# A minibinder on the helical face of MazG

The starting design is a helical minibinder of 81 residues, set against MazG, a nucleotide pyrophosphohydrolase from Sporomusaceae. All structures and binding effects described here come from computed models of the complex, not from measurement.

Target sequence: MSTKLLESSAIDFTAASERAVRVRSLYQQLEESNHNGVWTTEEDMLAFATDIGALGRLVMAAEGRWVYNGEVQPDLRSKLAECLWWILVLSDRLGVDITEAFTSFIDRLDNDLTKSVAATSIQEVAKTNDYPHRPSFRNL

Starting binder: GAKPLTPEDFVEVALKSLSGPLAGIMYHINVGYGDDEEVRRLLHKTKDVAIDPDSTSDEVFYALKKLHRRAKKVERERAAQ

The predicted pose of the binder on its target:
Amino acid sequence: MSTKLLESSAIDFTAASERAVRVRSLYQQLEESNHNGVWTTEEDMLAFATDIGALGRLVMAAEGRWVYNGEVQPDLRSKLAECLWWILVLSDRLGVDITEAFTSFIDRLDNDLTKSVAATSIQEVAKTNDYPHRPSFRNL
Amino acid sequence: GAKPLTPEDFVEVALKSLSGPLAGIMYHINVGYGDDEEVRRLLHKTKDVAIDPDSTSDEVFYALKKLHRRAKKVERERAAQ
């Protein structure tokens, strides 16, 4: 029996957002069952704020500046995904079309930075009369 | 009664929790409702959990959520006066 080849697909922010919202709705059903009530949008933001801190500790651990019990990379992966999940959840609850917002932001930034880099490269060529002569520092 | 938190306490939260938003949320609750004794107690508890390197994000969140809900209760009571 041959192994079925997994199909590669592009990330679809709208589909990802819909899936994130469905997962959040399942959590909300559990929250109702536990008599704590559905978390408010502000309370979702509180959870995100504390997850930012946990992500920060994992980033420092990955750089060797935080003592961490356990495996950094699996937890880093999970916490990055969780932080993204909160952004998708919050955008939905606040009525923001996150796909449009992110696409517009990135397209404008890419365009503006591409122009700035091109302008800087032209200025550096015009200013420099000397060839950089610094040898490779770590070639031994 | 618990003593009021100082600006240095919120800097400590930001630096040790690595979450500026967490420290900012706690600071705004302190400014608005820190005259309430239970808010002060919960601010100290939330700080202690937030600065502890062994706390999970869930433990910090639930402390912060309890603090937030107390502040909202005080807000509602003051609006009804």

The binder's fourth helix lies across target Glu42, Glu43, Leu46 and Thr50. The loop after its first helix meets target Ala49, Met60 and Trp66, and several of its backbone groups hydrogen-bond to target Arg57. Each mutant is made from the running best and compared with it.

## The binder's first loop and fourth helix

Leu18Val shortens a binder loop residue that rests on target Gly56, Arg57, Met60 and Trp66. Scoring of the predicted complex places it above the running best, and it is carried forward. Valine keeps these contacts except for Trp66, so a compact hydrophobic group may simply seat more easily here.

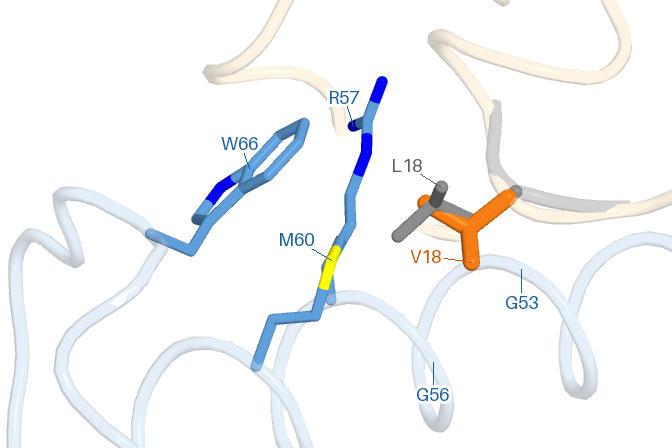
Leu18Val beside target Gly56, Arg57, Met60 and Trp66, with the old side chain gray, the new one orange and target residues blue. Dashes in these pictures mark polar contacts in a single prediction; the discussion ignores those that don't recur across predictions.

His68Val replaces a binder ring that lies against target Glu42 and Leu46. Provided valine is present, the binder's hold is predicted to loosen sharply. No reliable pose emerges, and like every mutant that fails to improve, this one is set aside. Valine probably lacks the reach and polarity to span an acidic and a hydrophobic neighbor.

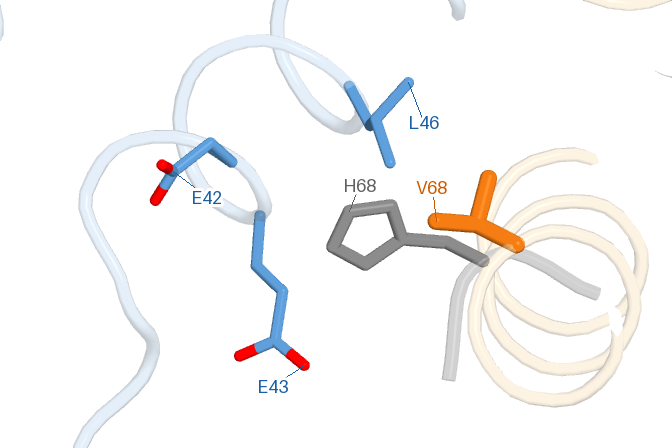
His68Val with target Glu42, Glu43 and Leu46.

Ser57Gln and Phe61Arg come together. Binder Ser57 contacts target Thr50 and hydrogen-bonds to Asp51 and Lys79, while binder Phe61 covers target Trp39, Leu46, Ala47 and Thr50. The mutant's computed binding badly underperforms the running best, and its placement is uncertain. Burying a charge on that largely nonpolar patch is likely costly, though the longer glutamine could also be responsible.

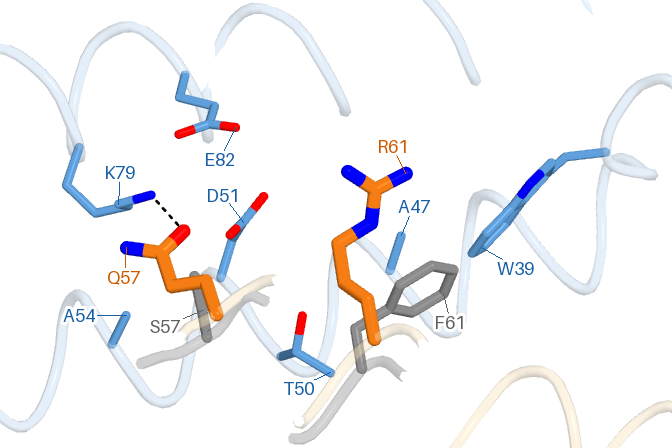
Ser57Gln and Phe61Arg near target Trp39, Ala47, Thr50, Asp51 and Lys79.

Val18Gly removes the binder side chain on target Gly56, Arg57 and Met60, and Ser19Asn replaces a serine bonded to the backbone of target Ala49. With both, the modelled complex seems far more loosely bound and has no dependable arrangement. Lost packing, a floppier loop or a displaced hydrogen bond could each contribute.

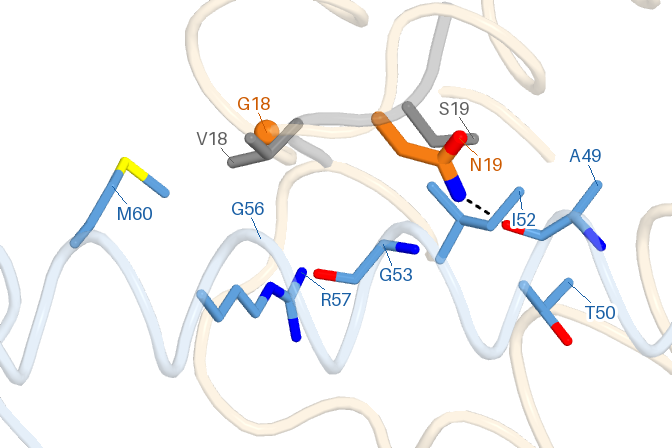
Val18Gly and Ser19Asn near target Ala49, Gly56, Arg57 and Met60.

## The patch around target Leu46

Phe61Met and Leu64Trp alter the binder's ring on the Trp39 patch and its neighboring leucine, both of which touch target Leu46. Our model suggests that the pair severely hinders recognition, leaving the pose unresolved. Methionine gives up a flat aromatic face and tryptophan adds considerable bulk, and either might spoil the fit.

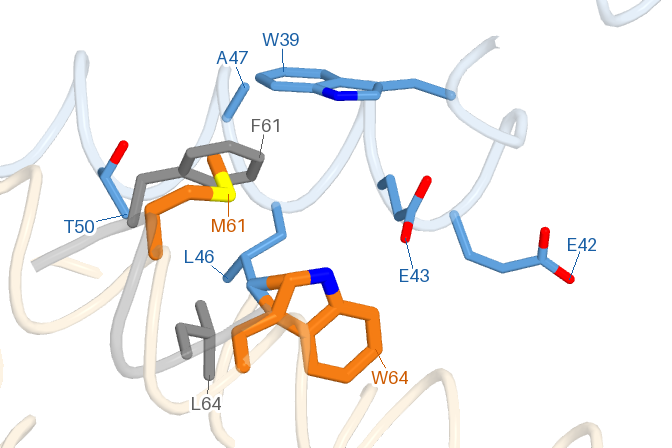
Phe61Met and Leu64Trp with target Trp39, Leu46, Ala47 and Thr50.

Asp52Ser changes a binder residue whose backbone bonds to target Arg57, while Leu64Phe changes the leucine on target Leu46. Scoring places the pair's predicted binding far below the running best, without a credible pose. An aromatic ring may crowd position 64, but losing an acid near the arginine could matter too.

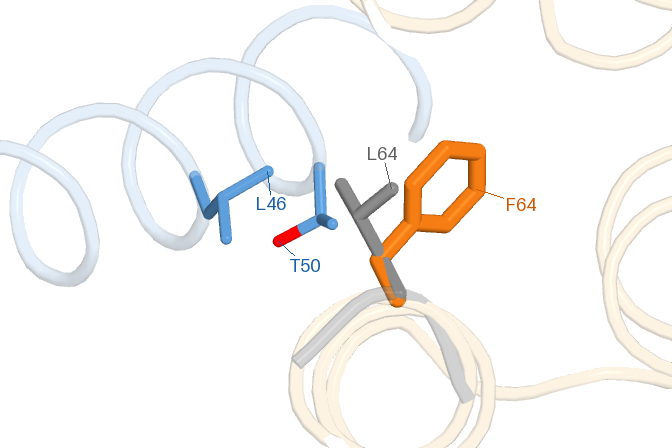
Leu64Phe beside target Leu46 and Thr50.

Leu64Asn changes that same contact with target Leu46 on its own. With asparagine present, the hold is expected to weaken greatly, and the binder finds no settled position. An amide is a poor partner for leucine. Together with the aromatic mutants, this suggests that the site needs both hydrophobicity and moderate size.

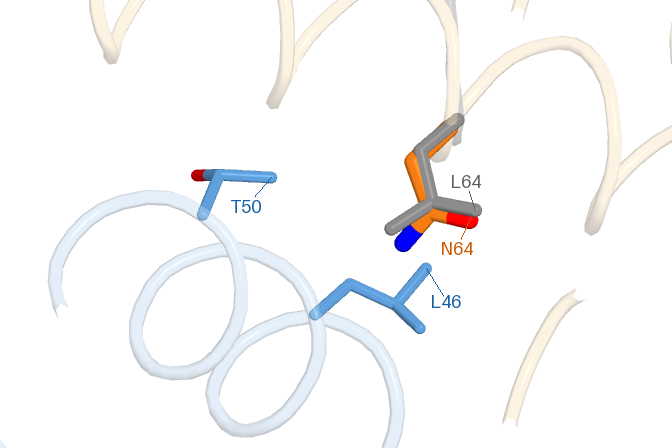
Leu64Asn laid onto the earlier design's pose, beside target Leu46 and Thr50.

## Around target Arg57 and Glu42

Ser55Asp puts an acid at a binder loop position that only grazes target Arg57. The mutant's predicted binding falls far short of the running best, with no trustworthy pose. Charge pairing would suggest the opposite, so the contacts do not explain it. Aspartate may disturb the loop's shape.

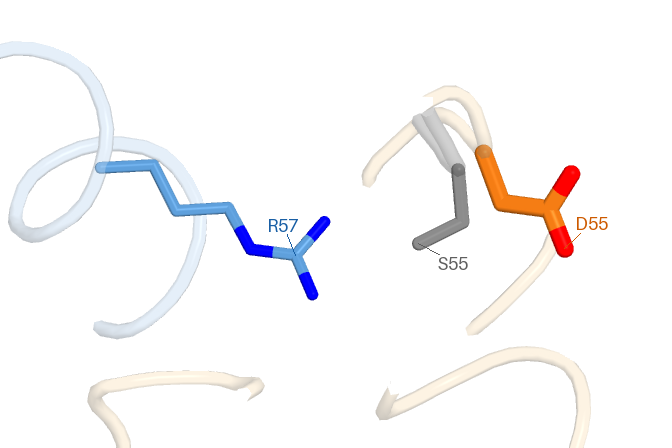
Ser55Asp near target Arg57.

Ala50Asp alters a third-helix binder residue that meets target Arg57 through a backbone hydrogen bond. With it, the computed complex seems much looser, and its geometry is uncertain. Aspartate has the same backbone groups, so the harm may be indirect, perhaps a destabilized helix.

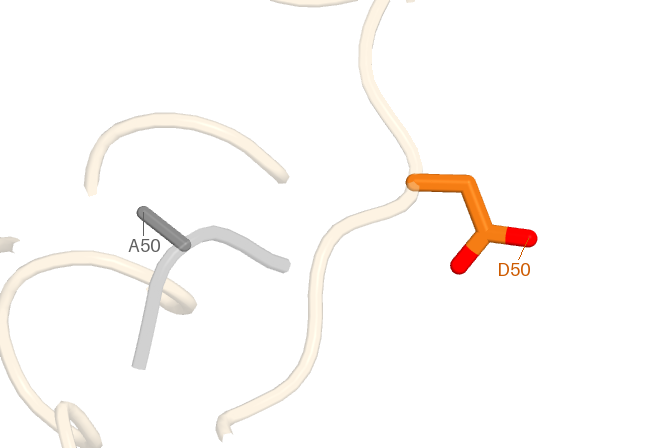
Ala50Asp laid onto the earlier design's pose, with no target residue close enough to be drawn.

Ile51Met changes a binder residue that brushes target Arg57, and His68Lys replaces the ring on target Glu42 and Leu46. Our model suggests that together they strongly impair recognition, and it cannot place the binder confidently. As with valine, losing the histidine's shape may be the problem, although methionine's part is unknown.

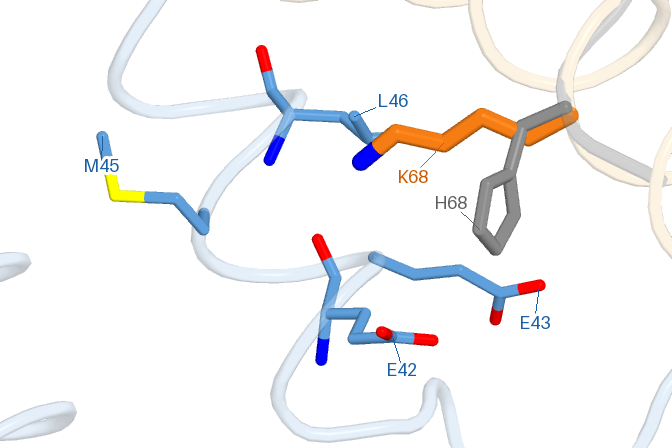
His68Lys laid onto the earlier design's pose, near target Glu42, Glu43, Met45 and Leu46.

Lys72Glu reverses the charge of a binder residue in slight contact with target Glu42. Scoring puts its predicted binding far beneath the running best, and no clear pose forms. Repulsion from the acidic Glu42 and Glu43 is the likely cause, since charges interact even without close packing.

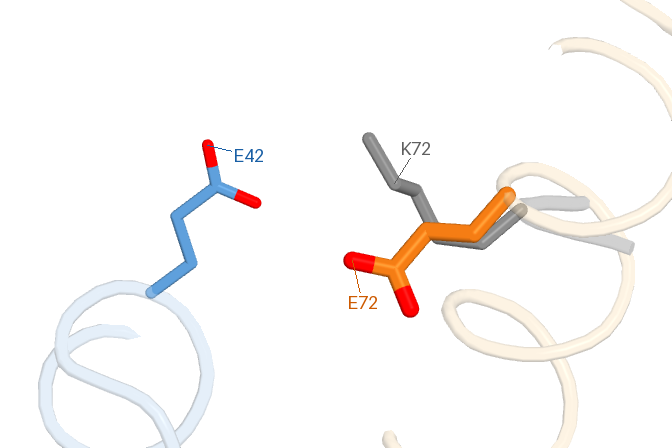
Lys72Glu near target Glu42.

## Positions facing target Thr50

Ala50Gly changes a binder residue whose backbone bonds to target Arg57, and Ser57His replaces the serine against target Thr50, Asp51 and Lys79. Provided both are present, the predicted hold loosens drastically and the pose is lost. Glycine may weaken the third helix, while histidine, like glutamine earlier, may be too large.

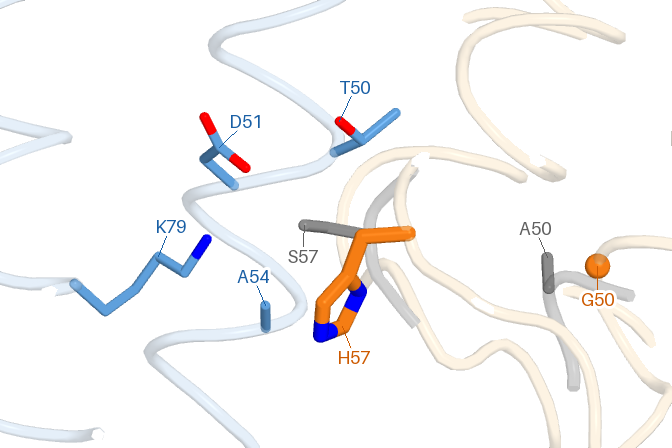
Ser57His and Ala50Gly, with target Thr50, Asp51, Ala54 and Lys79.

Lys16Met changes another binder residue whose backbone bonds to target Arg57, and Val60Gln replaces a valine on target Thr50. This mutant's computed binding outperforms the running best, and both substitutions are kept. Both contacts persist. Elsewhere, binder Val18 reaches target Trp66, binder Pro21 meets target Ala49, and the backbone of binder Ser55 bonds to target Arg57. The binder appears to settle more closely, though neither substitution can be credited alone.

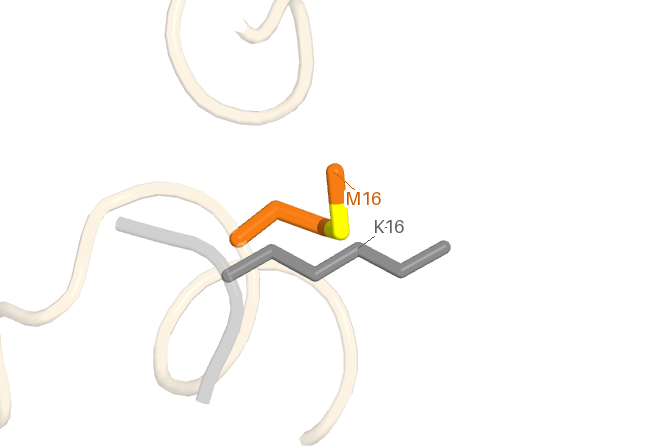
Lys16Met, with no target residue close enough to be drawn.

Gly32Lys changes a binder position with no steady target contact, and Ser57Ala removes the hydroxyl beside target Asp51 and Lys79. With the pair, the modelled complex seems more tightly bound, and it becomes the running best. Alanine keeps its packing and backbone bond to target Thr50 but loses the bonds to Asp51 and Lys79, so small size may matter more than polarity here. Lys32 stays clear of the target, but could help by steadying the second helix.

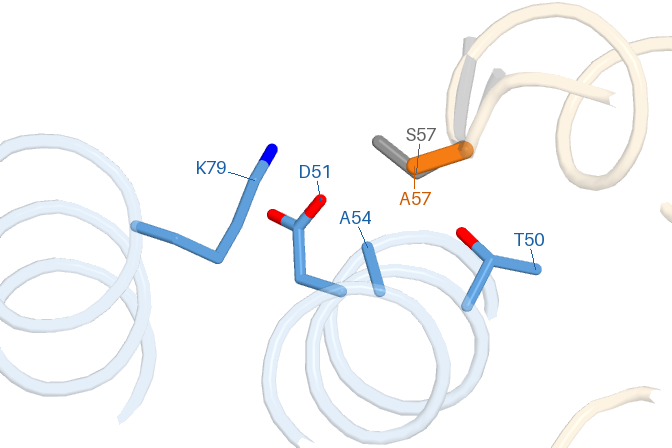
Ser57Ala near target Thr50, Asp51, Ala54 and Lys79.

## The edges of the interface

Asp35Glu lengthens a binder loop residue that makes no lasting target contact. Our model suggests that it leaves recognition about the same, and it is not adopted. Glutamate retains the charge and likewise stays off the target.

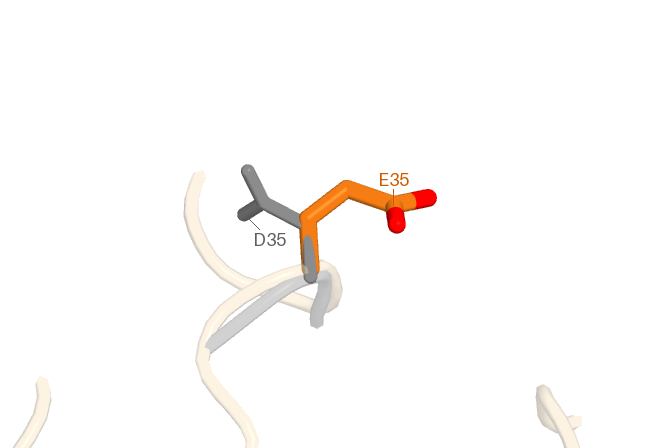
Asp35Glu, with no target residue close enough to be drawn.

Lys65Leu replaces a binder lysine that lies against target Glu43. Scoring places its predicted binding above the running best, and it is retained. Leucine still rests on Glu43, which binder His68 now touches too. The lysine made no salt bridge, so what counts here is probably packing against the glutamate's carbon chain.

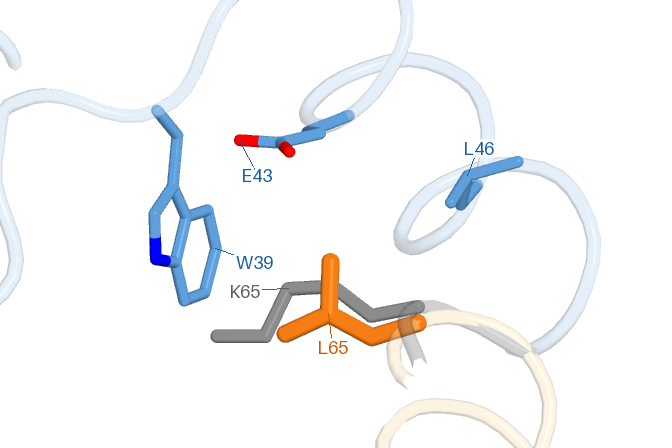
Lys65Leu near target Trp39, Glu43 and Leu46.

Ile25Met changes a second-helix binder residue on target Leu46. With methionine present, the hold is expected to loosen, and isoleucine stays. Methionine reaches target Met45 as well, but a salt bridge that binder Lys72 makes with target Glu42 in the running best disappears. The longer chain may nudge the binder out of position.

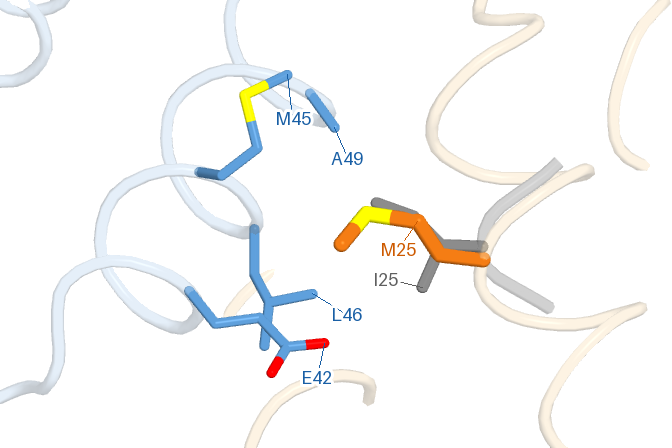
Ile25Met with target Glu42, Met45, Leu46 and Ala49.

Asp54Ser alters a binder loop residue that skims target Arg57 and Asn69. The mutant's predicted binding parallels the running best, which stands. Serine keeps only the faint Arg57 contact, suggesting that this acid contributes little.

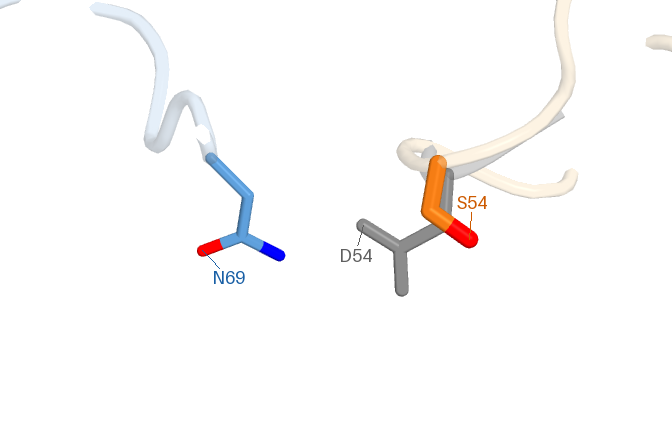
Asp54Ser near target Asn69.

Leu15Ile changes a first-helix binder residue with no persistent target contact. With it, the computed complex seems about as tightly bound, and leucine is retained. Isoleucine is similar in size and chemistry and also stays out of the interface.

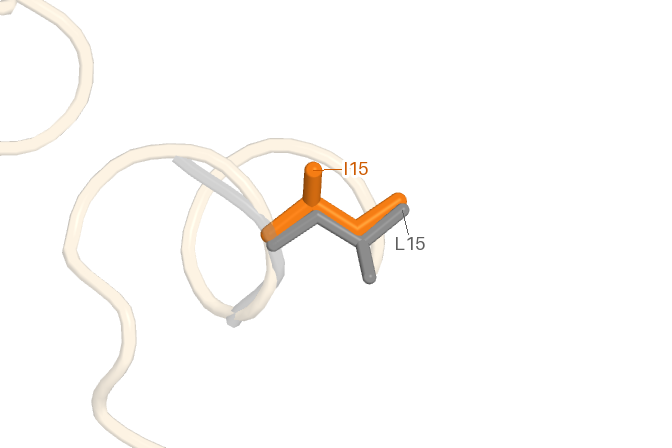
Leu15Ile, with no target residue close enough to be drawn.

## The whole interface

The best design carries Lys16Met, Leu18Val, Gly32Lys, Ser57Ala, Val60Gln and Lys65Leu. It is predicted to bind far better than the starting design, with a confidently modelled interface.

Final binder: GAKPLTPEDFVEVALMSVSGPLAGIMYHINVKYGDDEEVRRLLHKTKDVAIDPDSTADEQFYALLKLHRRAKKVERERAAQ

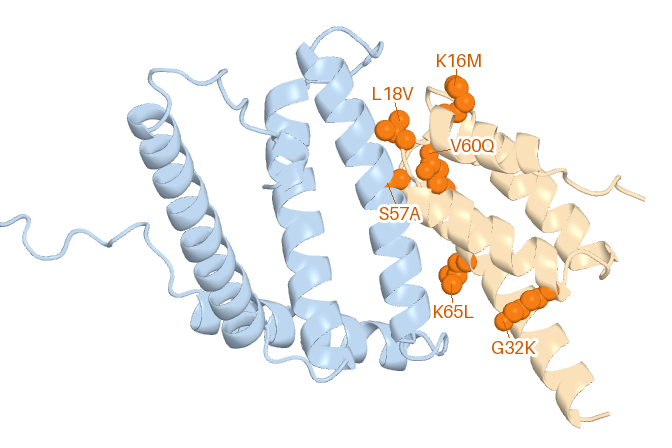
The final complex, with the target pale blue, the binder pale orange and side chains that differ from the start as orange spheres.

The predictions favor a close hydrophobic fit around target Leu46, supplied by binder Ile25, Phe61 and Leu64, with His68 spanning to the neighboring glutamates. At target Glu42 and Glu43, they favor leucine at binder position 65 and positive charges at 69 and 72. Opposite target Thr50, they favor a small residue at binder position 57 and accept glutamine at 60. Binder Val18 suits the surface by target Met60 and Trp66, with Ser19 bonding to target Ala49. Target Arg57 is held mainly by the backbone of binder positions 16, 50, 52 and 55, so the shape of those segments appears worth preserving.

The predictions disfavor acids at binder positions 50, 55 and 72, valine at 68, asparagine at 64 and methionine at 25. On the weaker evidence of paired substitutions, they also argue against bulk at 57 or 64, glycine at 18 or 50, and replacing Phe61.